Tuning an antibody against a cyclophilin TM1367-like protein

The target is a cyclophilin TM1367-like domain-containing protein from Chloroflexota, possibly just one domain of it.

Target sequence: MNQHKIKIKIGKIEIQGNMNGCETSIKLLDLLPIIAKVNTWGHEIYFPVGLGKEVEPNSSDIVESGSLAYWPPGDAFCIFYGKTPASTSTEIRAASPVTLLGNVLGDETVFKDVSSGEEITLERSS

The binder is an antibody Fv, numbered sequentially along each chain, and it starts as: VH: QVQLVQSGSEVKKPGASVTVSCKASGYNFTDFYMHWVRQAPGQGLEWIGWINPSNGDTNYGQKFEDRVSMTRETSISTAYMELRSLRSDDTAVYYCLTLIARYNYFKEYWGQGTLVTVSS VL: DIQMTQSPSTLSASVGDRVTITCRASQTIEDLLAWYQQKPGKAPNILIYKATNLENGVPARFSGGGSGTEFTLTISGLQPDDFATYYCQQSFEAPWTFGQGTKVEIK

The site combines an aromatic patch (target W41, Y46 and W71), charged residues (D61, K83 and R93) and an accessible loop backbone around P85. All structures here are modeled, so read every binding effect as a prediction rather than a measurement.

If A is changed to L at heavy-chain position 101, the antibody is predicted to bind worse. The alanine rests against target W71. The mutant cannot be placed reliably, so contacts offer no explanation, and the starting design remains the parent, the best design so far.

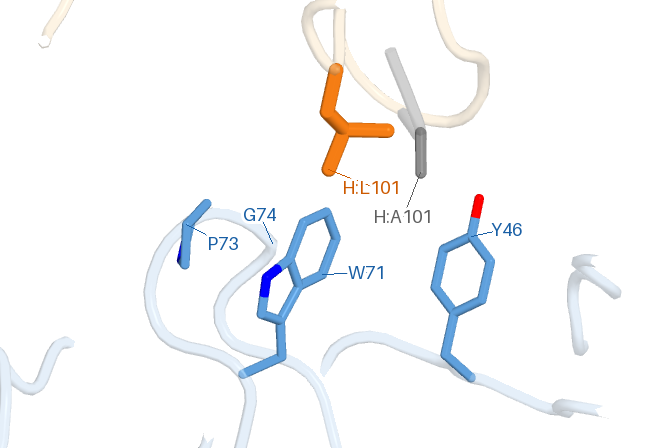
Heavy-chain A to L at 101, with the old side chain gray, the new one orange, and target Y46, W71, P73 and G74 blue. The close-ups each come from a single predicted structure, whose polar contacts are dashed; a bond that most other predictions lack is treated as absent in the text.

The next mutant carries heavy-chain S to L at position 54, Y to R at 103 and N to Y at 104, and is predicted to underperform the parent. Heavy-chain S54 and N104 only graze the target, while Y103 lies against target P48 and hydrogen-bonds through its backbone to N39. Losing that ring may hurt, but the mutant's placement is uncertain and no mutation is isolated.

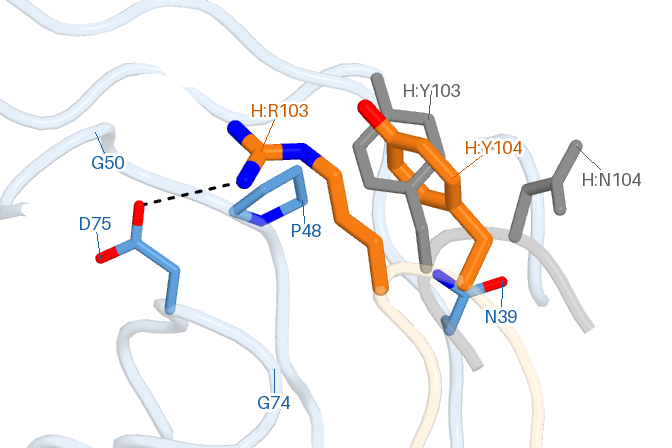
Heavy-chain Y to R at 103 and N to Y at 104, near target N39, P48 and G74.

For binding, F to Y at light-chain position 92 is predicted to be harmful. The phenylalanine just brushes target K83 and T84. With no dependable model of the mutant complex, the cost of the hydroxyl is unexplained, and the parent stays.

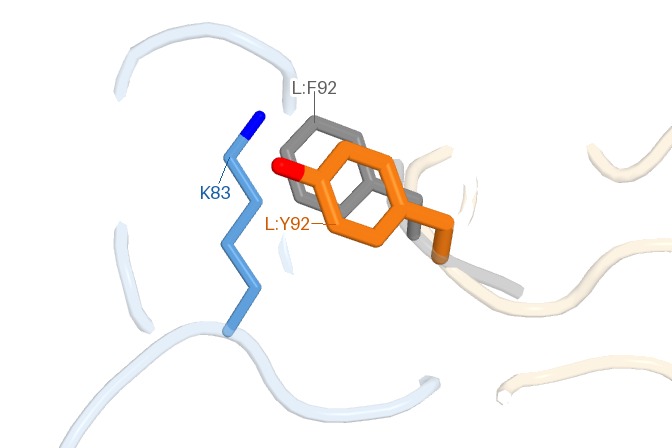
Light-chain F to Y at 92, beside target K83.

With heavy-chain A to L at position 101, heavy-chain N to P at 104 and light-chain E to D at 30, the predicted hold is stronger. The leucine reaches target Y46 as well as W71, a natural fit for a greasy side chain. The proline makes little contact but may stiffen its loop. The aspartate keeps the hydrogen bond to target H43 and gives up a salt bridge to K112. This mutant becomes the parent. Since the leucine alone fares worse, its value seems to depend on its company.

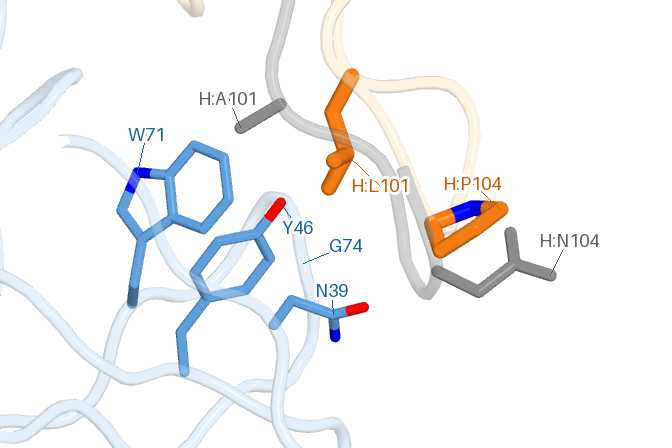
Heavy-chain A to L at 101 and N to P at 104, with target N39, Y46 and W71.

If F to Y at light-chain position 92 is made in this parent, binding is again expected to weaken. The tyrosine leans on target K83, which the phenylalanine only skims, so closer contact does not account for the result. The phenylalanine stays.

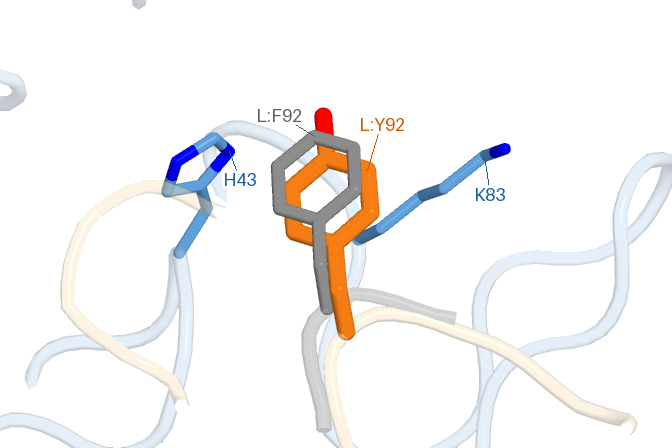
Light-chain F to Y at 92, with target H43 and K83.

A mutant carrying L to Q at light-chain position 32 is predicted to outperform the parent, and replaces it. Both side chains sit against target G42, but light-chain K50 now gains a hydrogen bond to the backbone of target T40. A polar amide may suit this backbone-lined spot better than leucine does.

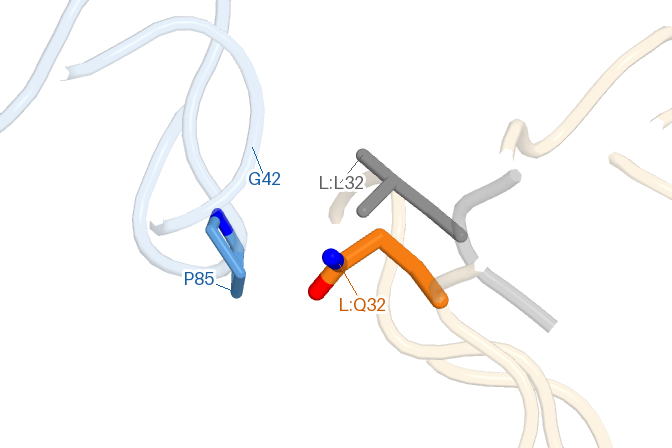
Light-chain L to Q at 32, near target G42 and P85.

Changing E to D at light-chain position 93 is predicted to be very harmful. The glutamate forms a salt bridge with target K83. Aspartate keeps the charge with less reach, which might matter in this parent, but the mutant's position is too uncertain to tell. It is dropped.

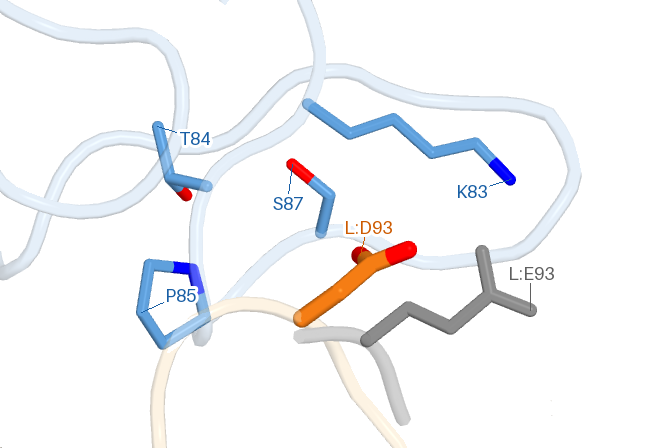
Light-chain E to D at 93, with target K83, T84, P85 and S87.

In the mutant with F to E at heavy-chain position 106, the modeled hold is far stronger. The phenylalanine nestles among target W41, Y46, W71 and A95, whereas the glutamate hardly reaches T40 and W41. The gains appear in its neighbors: heavy-chain L101 now meets target W41, and heavy-chain Y103 leaves target G74 to lie against K37 and hydrogen-bond to its backbone. Light-chain K50 loses a hydrogen bond to target S116. Removing the bulky ring plausibly lets the heavy-chain loop settle better, and this mutant becomes the parent.

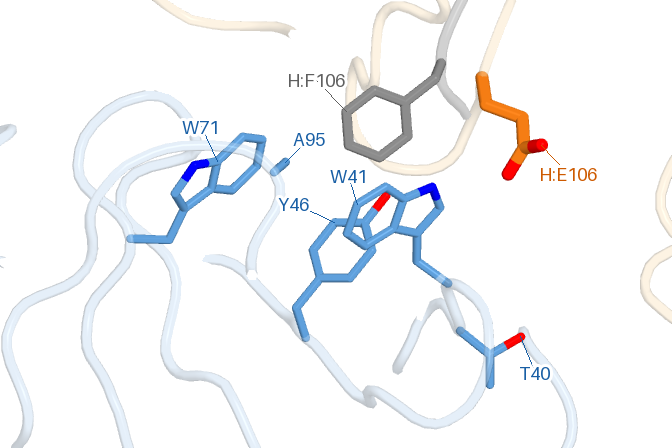
Heavy-chain F to E at 106, with target T40, W41, Y46, W71 and A95.

If N becomes S at heavy-chain position 52, the antibody is predicted to bind better. Serine preserves the hydrogen bond to target D61, while heavy-chain Y33 closes against D61 and heavy-chain N59 meets target T88. The smaller donor may allow a snugger approach. It is carried forward.

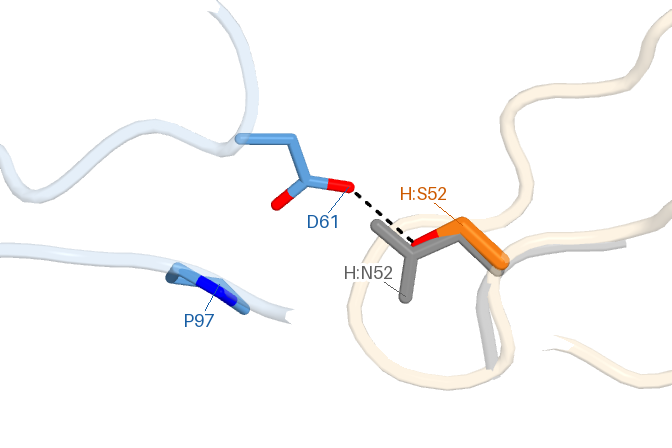
Heavy-chain N to S at 52, near target D61 and P97.

The mutant with K to S at light-chain position 50 roughly matches the parent in predicted binding. In this parent, the lysine hydrogen-bonds to target T40 and S116, whereas serine makes no lasting contact. New contacts from other light-chain residues to target H43, K83 and S89 may compensate. The lysine is retained.

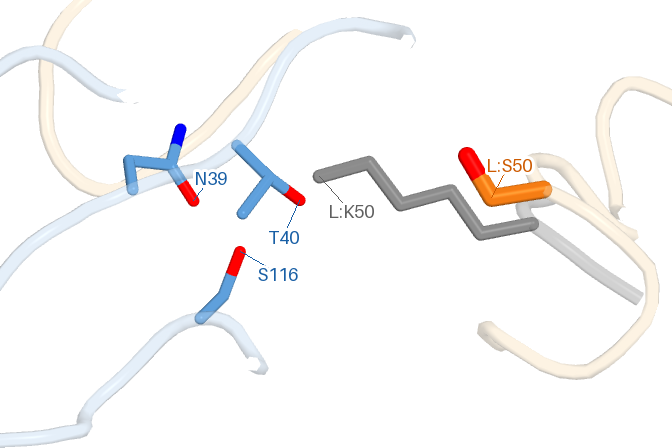
Light-chain K to S at 50, with target N39, T40 and S116.

For binding, W to Y at heavy-chain position 50 is computed to matter little. The tryptophan lies against target R93, while the tyrosine contacts A86 and hydrogen-bonds to its backbone. Elsewhere the heavy chain loses some packing and the light chain gains some. It looks like an even trade, and the parent stands.

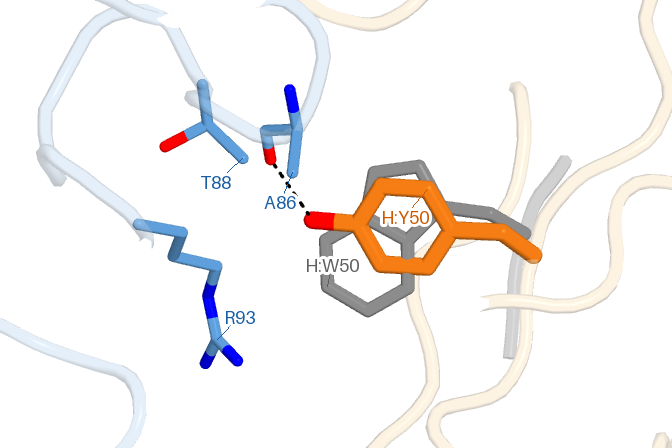
Heavy-chain W to Y at 50, with target A86, T88 and R93.

With K to Q at light-chain position 50, the predicted hold is essentially unchanged. Glutamine keeps the bond to the backbone of target T40 but loses those to the T40 and S116 side chains. The lysine stays, although both replacements suggest its charge is dispensable.

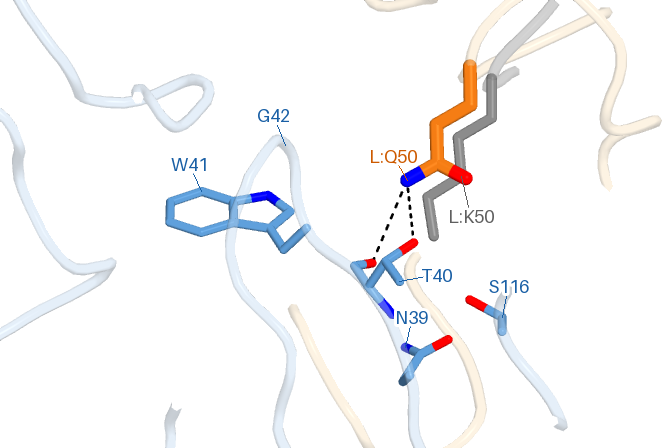
Light-chain K to Q at 50, near target T40, W41 and S116.

If heavy-chain F to W at position 32, heavy-chain Y to W at 33 and light-chain Q to M at 32 are made together, predicted binding is far worse. Heavy-chain W32 adds contact with target P73, and the methionine adds target T84 and P85. However, heavy-chain W33 lacks the tyrosine's hydrogen bonds to target D61 and R93, and heavy-chain S52 also lets go of D61. That broken network is a likely cause, though no single mutation can be blamed. None is kept.

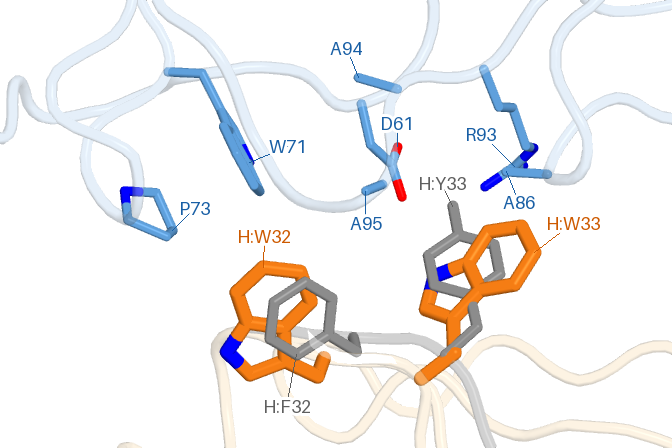
Heavy-chain F to W at 32 and Y to W at 33, with target D61, W71, P73 and R93.

Carrying Y to H at heavy-chain position 103, the antibody is expected to perform about as well as the parent. Histidine keeps the bond to the backbone of target K37 and the contacts with N39, Y46 and P48, but no longer presses against K37 or F47. The smaller polar ring seems sufficient, though the parent keeps its tyrosine.

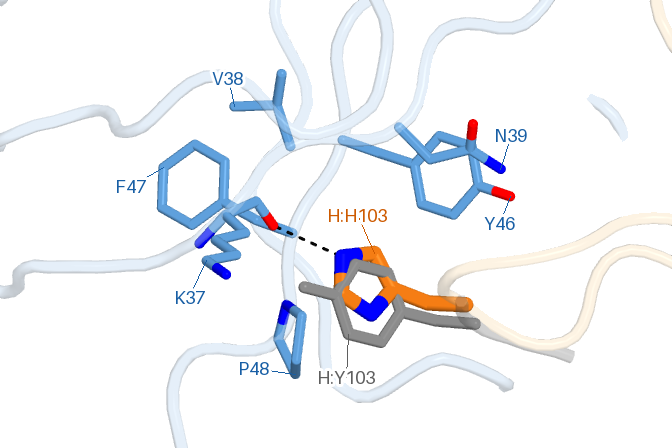
Heavy-chain Y to H at 103, with target K37, N39, Y46, F47 and P48.

In the current parent, E to D at light-chain position 93 is predicted to be about neutral, and is not adopted. Aspartate maintains the salt bridge to target K83. Light-chain A94 and W96 lose their bonds to the target backbone at S87 and P85, while heavy-chain W50 gains contact with target T88. The earlier large penalty therefore seems to depend on context, since this parent differs at heavy-chain positions 52 and 106.

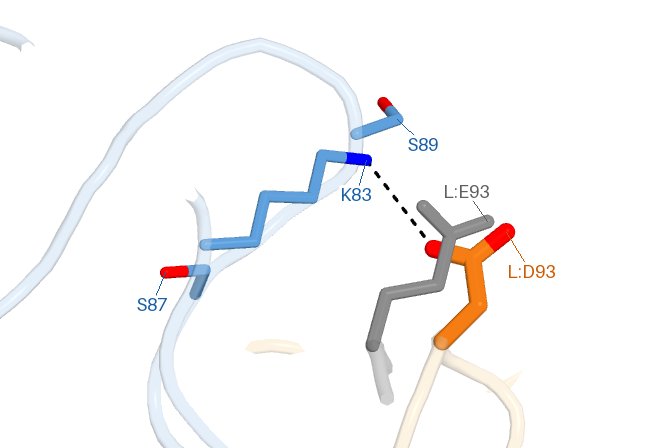
Light-chain E to D at 93, with target K83, S87 and S89.

In the mutant with Y to V at heavy-chain position 33, the modeled hold is weaker. The tyrosine hydrogen-bonds to target D61 and R93 and also lies against A86 and A95, whereas valine only grazes A95. A new bond from heavy-chain N55 to target D61 and a contact from heavy-chain F32 to target A95 apparently cannot make up the loss.

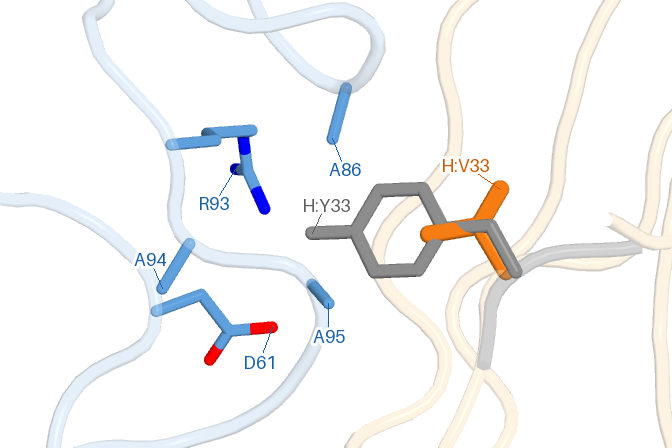
Heavy-chain Y to V at 33, with target D61, A86, R93 and A95.

The best design overall carries heavy-chain S52, L101, P104 and E106 with light-chain D30 and Q32. Its interface is modeled with confidence, and it is predicted to bind far better than the start.

Final sequence: VH: QVQLVQSGSEVKKPGASVTVSCKASGYNFTDFYMHWVRQAPGQGLEWIGWISPSNGDTNYGQKFEDRVSMTRETSISTAYMELRSLRSDDTAVYYCLTLILRYPYEKEYWGQGTLVTVSS VL: DIQMTQSPSTLSASVGDRVTITCRASQTIDDQLAWYQQKPGKAPNILIYKATNLENGVPARFSGGGSGTEFTLTISGLQPDDFATYYCQQSFEAPWTFGQGTKVEIK

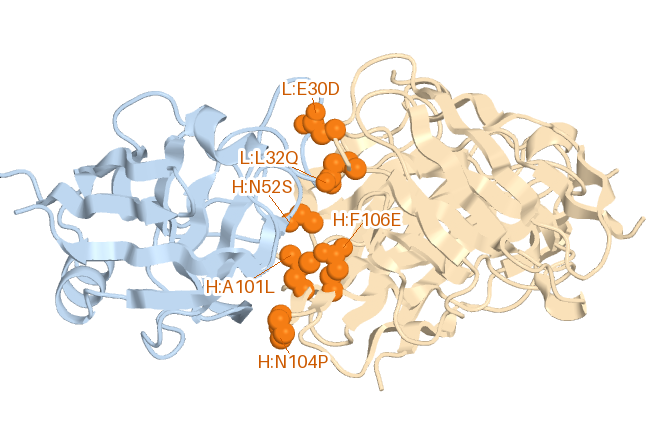
The final complex, with the target pale blue, the antibody pale orange and side chains that differ from the start as orange spheres.

For this target, the predictions favor covering W41, Y46 and W71 with a hydrophobic side chain at heavy-chain 101, where leucine succeeds only alongside other mutations. They also favor a hydrogen-bonding ring, Y or H, at heavy-chain 103, and strongly prefer glutamate to bulky phenylalanine at heavy-chain 106. Target D61 and R93 are best served by tyrosine at heavy-chain 33 and a small donor at heavy-chain 52, with either W or Y at heavy-chain 50.

On the light chain, the predictions favor polar glutamine at 32 and an acid at 93 facing target K83, with glutamate the safer choice, while position 50 accepts K, Q or S. They argue against tyrosine at light-chain 92, and against giving up the hydrogen bonds of heavy-chain Y33, even in exchange for more packing elsewhere.